The target is an alpha-L-arabinofuranosidase B (ABFB) domain-containing protein from Actinomycetes, possibly a single domain of it.

Target sequence: MSPLRDSQFRIVPGLANSSGYVSFESVNYPGYYLRHYAYDGQLAANDGTATFAADATFKQVAGLADSSWVSFQSYNYPTRYLRHYDYLLRIDPISTATEKADATFRITS

Starting minibinder, 92 residues: MKKLDKGDLEELEIESPSGYNHAYVLRNTPKTVELFDEFMEDPDKFLEEYKDNPDVAKIFKKMKKVPEKKRKRIFKKLKSGKMNPIIIFPKD

Folding the sequences together gives this model.
């Protein structure tokens, strides 16, 4: 499993589904994960609930704006993808070219 | 001058065709809220005061480029105590 570029996050097996899904665990704060909450992205401690696990689990798919990159579909809100908007990370429905670009990432290192 | 505790600020590098490549996680602690509040009061004075603190200066130099209305929205999320926001900036 490659971490996000020697960053403060690493990609791990999905908390809600380890087969074909991922979660993003903080390197500096083990046990803290990227999750959505009211559609906002946040870093939060895993509280051991199924709701947290689902909110923190994503499917890595071919990038919506560029298939050589990646996008991350929400496990429990599958019409929504991780994207940046207005300087914040969120999960949103994706349809326009701008939204597809905002939801497309390259995993480096 | 205030120093951040370990974990108060986490930086990661992401690549995106949109050019938003620099992300930070800012923990919602009293210290980080106070720093952001000082920044919002007078960004130029804040940056001069913290110019020799690279951990603090790096994120707030980027934050100054963010329109004031959007900075206020980000600060409100941090101050709410409900989340550690993940803030993403363009490459430059």
């Amino acid at each position: 499993m490659s971490p996000l570029r020697d960053s403060q996050f690493r990609i791990v097996p999905g908390l809600a589904n380890s087969s074909g899904y991922v979660s993003f665990e903080s390197v500096n704060y083990p046990g803290y994960y990227l999750r959505h909450y009211a559609y906002d992205g946040q870093l939060a401690a895993n509280d051991g609930t199924a709701t947290f696990a689902a909110d923190a689990t994503f499917k890595q798919v071919a990038g919506l704006a560029d298939s050589s990159w990646v996008s991350f579909q929400s496990y429990n809100y599958p019409t929504r993808y991780l994207r940046h908007y207005d300087y914040l990370l969120r999960i949103d429905p994706i349809s326009t070219a701008t939204e597809k670009a905002d939801a497309t990432f390259r995993i480096t290192s | 001058m205030k120093k951040l505790d370990k974990g108060d600020l986490e930086e990661l590098e992401i690549e995106s065709p949109s050019g938003y490549n620099h992300a930070y996680v800012l923990r919602n602690t009293p210290k980080t809220v106070e720093l952001f509040d000082e920044f919002m009061e007078d960004p130029d004075k804040f940056l001069e005061e913290y110019k020799d603190n690279p951990d603090v200066a790096k994120i707030f130099k980027k934050m100054k480029k963010v329109p004031e209305k959007k900075r206020k929205r980000i600060f409100k999320k941090l101050k709410s105590g409900k989340m550690n926001p993940i803030i993403i900036f363009p490459k430059d």

The site spans strands, loops and a helical segment of the target, mixing aromatic residues (Tyr29, Trp69, His84, Tyr87, Phe105) with charged ones (Asp40, Asp86, Arg106). Below, residues belong to the binder unless marked as the target's. Every structure, and every gain, loss or unchanged result, is computed rather than measured.

## Design 1: Glu13 and Pro54

With serine in place of Glu13 and glutamate in place of Pro54, predicted affinity stands about level with that of the starting design. Ser13, in the first strand, rests against target Gln8, whereas glutamate only grazes target Arg5 and Ser7. Helical position 54 makes no lasting contact either way. The starting sequence remains the working design, the one on which mutations are built.

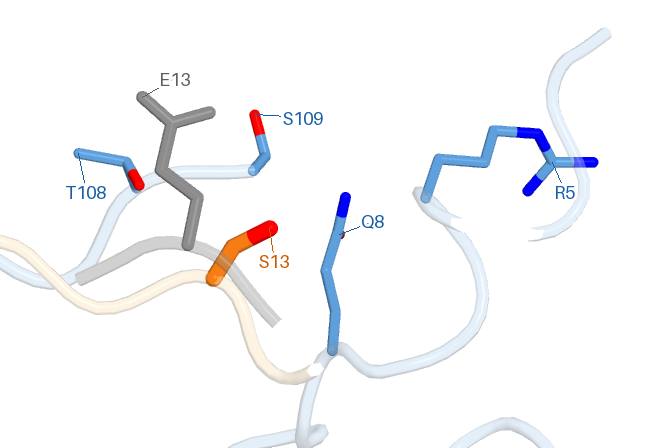
Serine in place of Glu13 near target Arg5 and Gln8, with the old side chain gray, the new one orange and target residues blue. In every panel, a dashed line is a polar contact in that particular model; the text follows the consensus of the predictions, so the two can differ.

## Design 2: Glu10 and Leu12

With aspartate in place of Glu10 and threonine in place of Leu12, the binder is predicted to grip the target better. Position 10 moves its hydrogen bond from target Ser26 to Asn28 and meets target Gln8, while position 12 shifts from target Phe9 to Leu4. Shorter side chains may suit this stretch of strand, and both are kept.

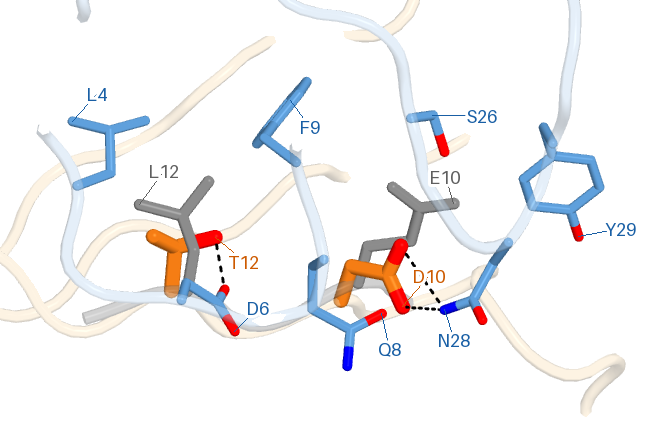
Aspartate in place of Glu10 and threonine in place of Leu12, near target Leu4, Phe9, Ser26 and Asn28.

## Design 3: Asp10, Ile14 and Pro90

Consider histidine in place of Asp10, valine in place of Ile14 and methionine in place of Pro90: together they help predicted binding. His10 retains the hydrogen bond and lays its ring against target Asn28 and Tyr29. Val14 keeps target Phe105 but gives up target Leu4, and Met90 only skims target Tyr87, where proline rests. All three are carried forward, their separate contributions unresolved.

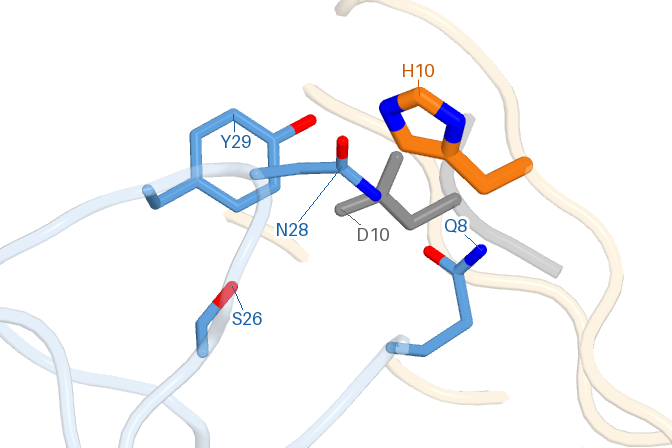
Histidine in place of Asp10, near target Asn28 and Tyr29.

## Design 4: Asp8, Val14 and Ile74

Glutamate in place of both Asp8 and Val14, with lysine in place of Ile74, is predicted to reduce affinity sharply. The variant cannot be placed reliably on the target. In the working design, which is retained, Asp8 is peripheral, while Val14 and Ile74 cover target Phe105 and Tyr87. Charges plausibly fit those nonpolar contacts poorly.

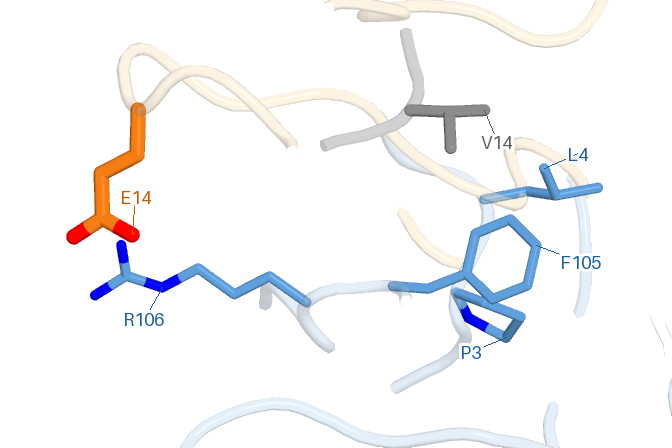
Glutamate in place of Val14, laid onto the earlier pose near target Leu4 and Phe105.

## Design 5: His10 and Phe89

With asparagine in place of His10 and tyrosine in place of Phe89, modelled binding seems weaker than for the working design. Asn10 touches target Gln8 but loses target Asn28 and Tyr29. Tyr89, in the third strand, reproduces phenylalanine's contacts with target His84, Tyr87 and Leu89. This points tentatively to position 10, and neither mutation is kept.

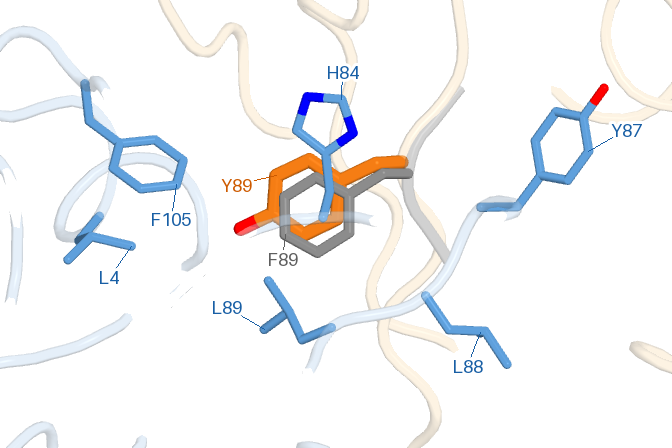
Tyrosine in place of Phe89, near target His84, Tyr87 and Leu89.

## Design 6: Ser18

With valine in place of Ser18, computed affinity stands far below that of the working design. This loop serine hydrogen-bonds to target His84 and nestles against target Ala101. Valine lacks the hydroxyl, and its branching may displace the loop, since nearby Ser16 also loses its bonds to the target backbone. Serine stays.

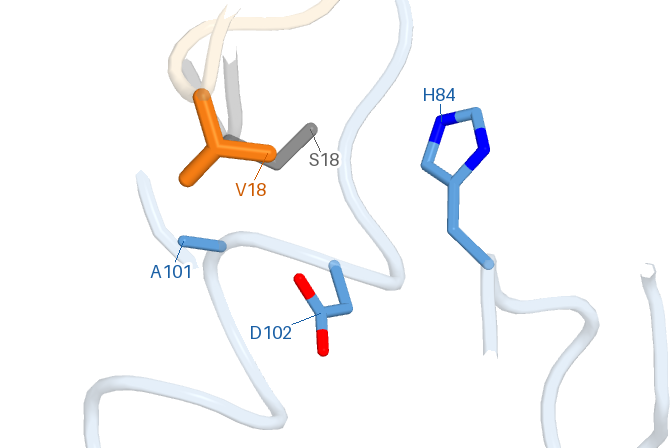
Valine in place of Ser18, near target His84, Ala101 and Asp102.

## Design 7: Val66, Arg73 and Pro85

With leucine in place of Val66, aspartate in place of Arg73 and tyrosine in place of Pro85, the binder is expected to grip far less well. No dependable pose emerges, and the mutations are dropped. Beforehand, Val66 meets target Tyr87, Pro85 meets target Tyr29, Tyr32 and Leu43, and Arg73 pairs with target Asp86. Both crowding and repulsion between aspartates could contribute.

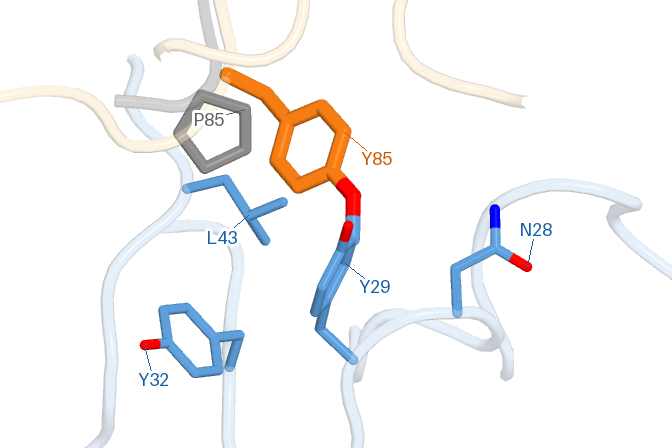
Tyrosine in place of Pro85, near target Tyr29, Tyr32 and Leu43.

## Design 8: His10

Take tyrosine in place of His10: it leaves predicted binding essentially unchanged. Tyrosine loses the hydrogen bond to target Asn28 but lies against target Gln8, Asn28 and Tyr29, suggesting that ring packing can make up for that bond. The working design keeps histidine.

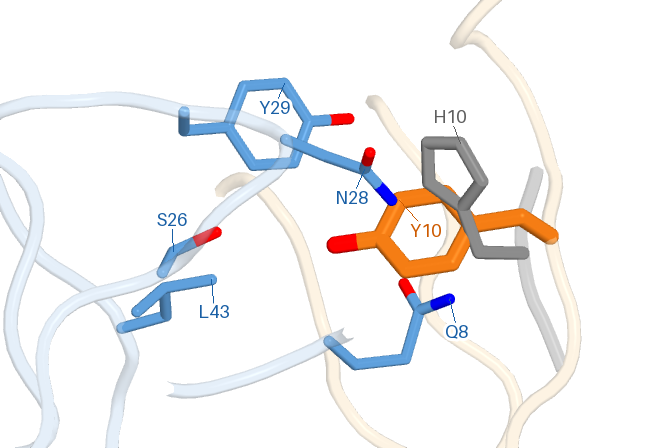
Tyrosine in place of His10, near target Gln8, Asn28 and Tyr29.

## Design 9: Ser16 and Arg73

Alanine in place of Ser16, with glutamate in place of Arg73, is predicted to reduce affinity. Alanine lacks the hydroxyl that bonds to the backbone of target Ala101 and Thr104. Glutamate, in the fourth helix, forfeits the salt bridge to target Asp86. Either loss could matter, and both mutations are discarded.

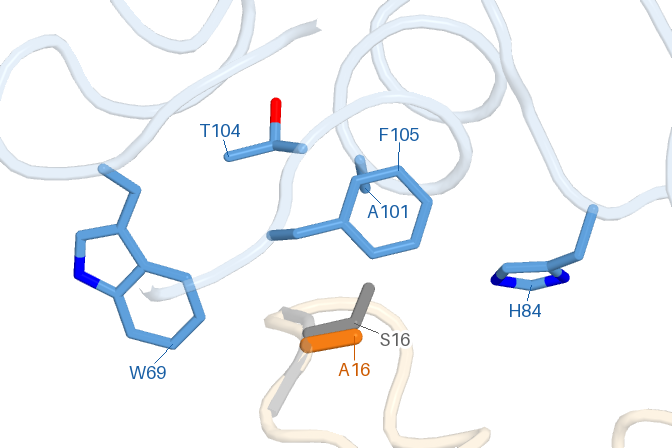
Alanine in place of Ser16, near target Trp69, Ala101 and Thr104.

## Design 10: Met83

With phenylalanine in place of Met83, computed binding seems stronger than for the working design. Methionine in this loop touches target Asp40, while the ring also reaches target Gln42. Its broad, rigid face apparently outweighs the loss of the salt bridge between Lys77 and target Asp40. Phe83 is adopted.

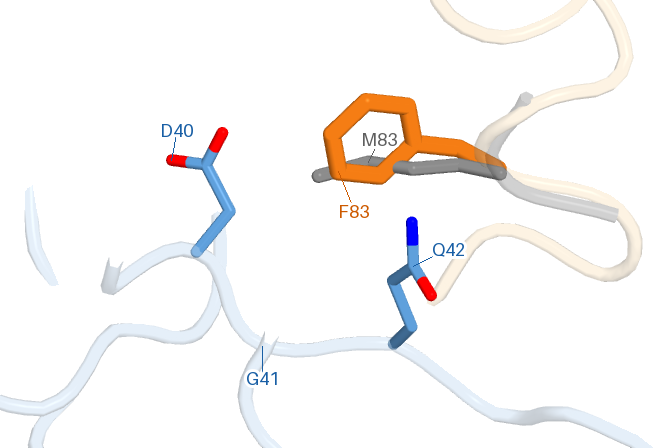
Phenylalanine in place of Met83, near target Asp40, Gly41 and Gln42.

## Design 11: Ser16

With threonine in place of Ser16, predicted affinity stands roughly level with that of the working design. Threonine, larger by a methyl group, exchanges hydrogen bonds to target Ala101 and Thr104 for contact with target Phe105. The trade appears even and is not carried forward.

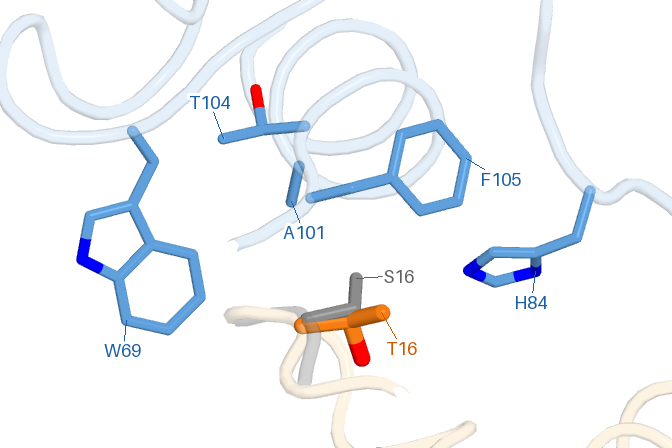
Threonine in place of Ser16, near target Ala101, Thr104 and Phe105.

## Design 12: Val14 and Glu15

With lysine in place of both Val14 and Glu15, the modelled grip weakens. Position 15 loses its salt bridge and backbone pairing with target Arg106, position 14 leaves target Phe105 for Trp69, and the binder shifts. Although Lys14 gains a backbone hydrogen bond to target Arg106, added positive charge probably sits poorly beside that arginine. Neither lysine is kept.

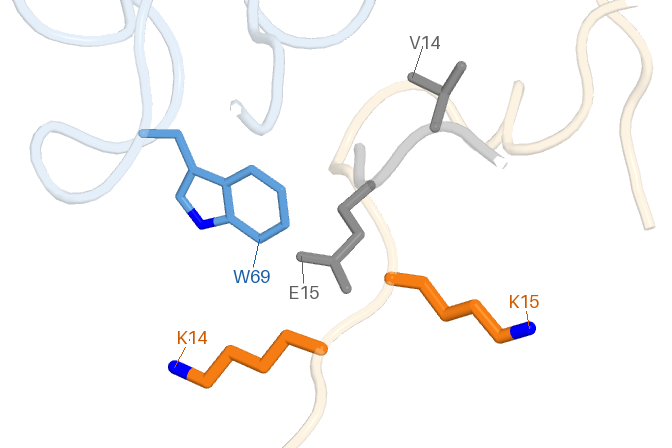
Lysine in place of Val14 and Glu15 near target Trp69, with the old binder laid onto the new pose.

## Design 13: Asp8, Phe83 and Pro85

Consider phenylalanine in place of Asp8, asparagine in place of Phe83 and tryptophan in place of Pro85: together they greatly hurt predicted binding. Asn83 loses target Asp40 and Gln42, while Trp85 keeps proline's partners. Position 8 leaves the vicinity of target Tyr29 for a hydrophobic group including target Phe105. The binder moves and Ser16 loses its bonds to the target backbone, suggesting that the new packing competes with the old fit. All three are rejected.

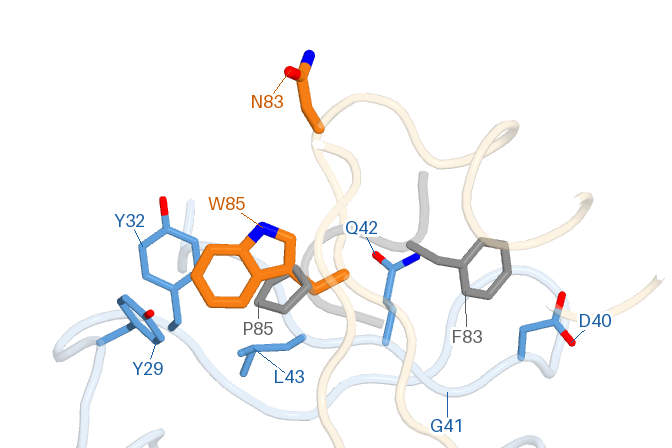
Tryptophan in place of Pro85 and asparagine in place of Phe83, near target Tyr29, Tyr32, Asp40 and Gln42.

## Design 14: Val14, Lys77 and Pro85

Serine in place of Val14, histidine in place of Lys77 and leucine in place of Pro85 are predicted to reduce affinity severely. His77 and Leu85 retain their predecessors' partners, but Ser14 abandons target Phe105 for Ser2 and Pro3. Glu15 and Ser16 also lose bonds to the target backbone, so a nonpolar position 14 may help seat the strand. The working design is unchanged.

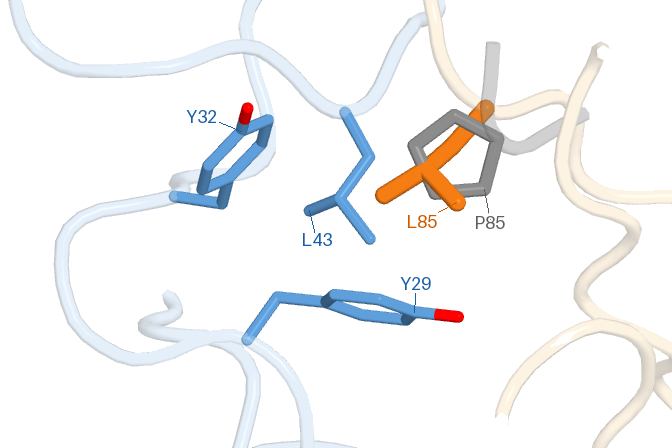
Leucine in place of Pro85, near target Tyr29, Tyr32 and Leu43.

## Design 15: Tyr20

With alanine in place of Tyr20, modelled binding seems much weaker than for the working design. The ring extends from the second strand to target His84 and Tyr87, beyond the reach of a methyl group. Val14 and Ser16 lose contacts too, implying that tyrosine supports the neighbouring interface. It is retained.

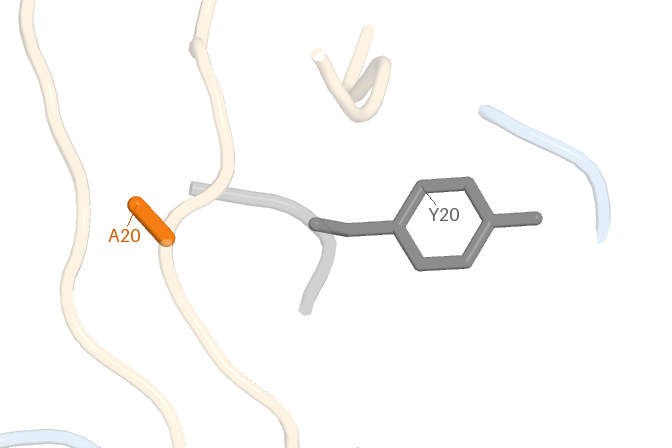
Alanine in place of Tyr20, with the old binder laid onto the new pose and no target residue near enough to draw.

## Design 16: Ser16 and Pro17

With threonine in place of Ser16 and alanine in place of Pro17, predicted affinity stands above that of the working design. Thr16 gives up serine's bonds to target Ala101 and Thr104, instead bonding to target His84 and touching target Phe105. Ala17 preserves proline's packing and pairs its own backbone with target Ala101 and Thr104, while Ser18 gains a bond to target Asp102. Since threonine alone is neutral, the gain probably depends on alanine, which supplies the backbone NH that proline lacks, perhaps in concert with threonine. Both are kept.

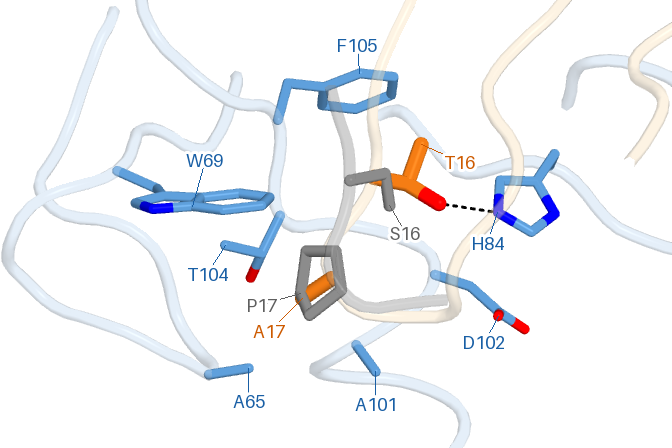
Threonine in place of Ser16 and alanine in place of Pro17, near target His84, Ala101, Thr104 and Phe105.

## What the predictions favor

Design 16 is the best overall, with a confidently modelled interface and far stronger predicted binding than the start. It carries His10, Thr12, Val14, Thr16, Ala17, Phe83 and Met90.

Final sequence: MKKLDKGDLHETEVETASGYNHAYVLRNTPKTVELFDEFMEDPDKFLEEYKDNPDVAKIFKKMKKVPEKKRKRIFKKLKSGKFNPIIIFMKD

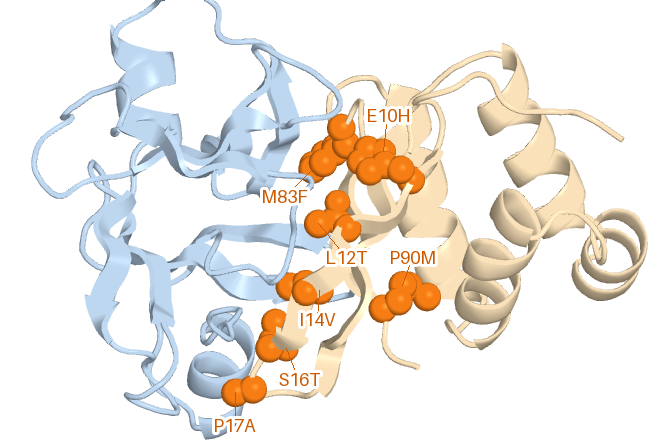
The final complex, with the target pale blue, the binder pale orange and side chains that differ from the start as orange spheres.

Along the binder's first strand, the predictions favor a ring at position 10 beside target Tyr29, a nonpolar residue at 14 against target Phe105, and an acid at 15 facing target Arg106. They then favor threonine and alanine at 16 and 17, with a small hydroxyl side chain at 18 and an aromatic one at 20 around target His84. Elsewhere, they prefer a positive charge at 73 for target Asp86 and phenylalanine at 83 near target Asp40.

Single mutations support the preferences at 18, 20 and 83, while the others rest mainly on combined changes. The changes to avoid are valine at 18, truncation at 20, polar or charged residues at 14, and charge reversal at 15 or 73. Keeping Pro85 is also prudent, although its replacements are only ever tested alongside other mutations.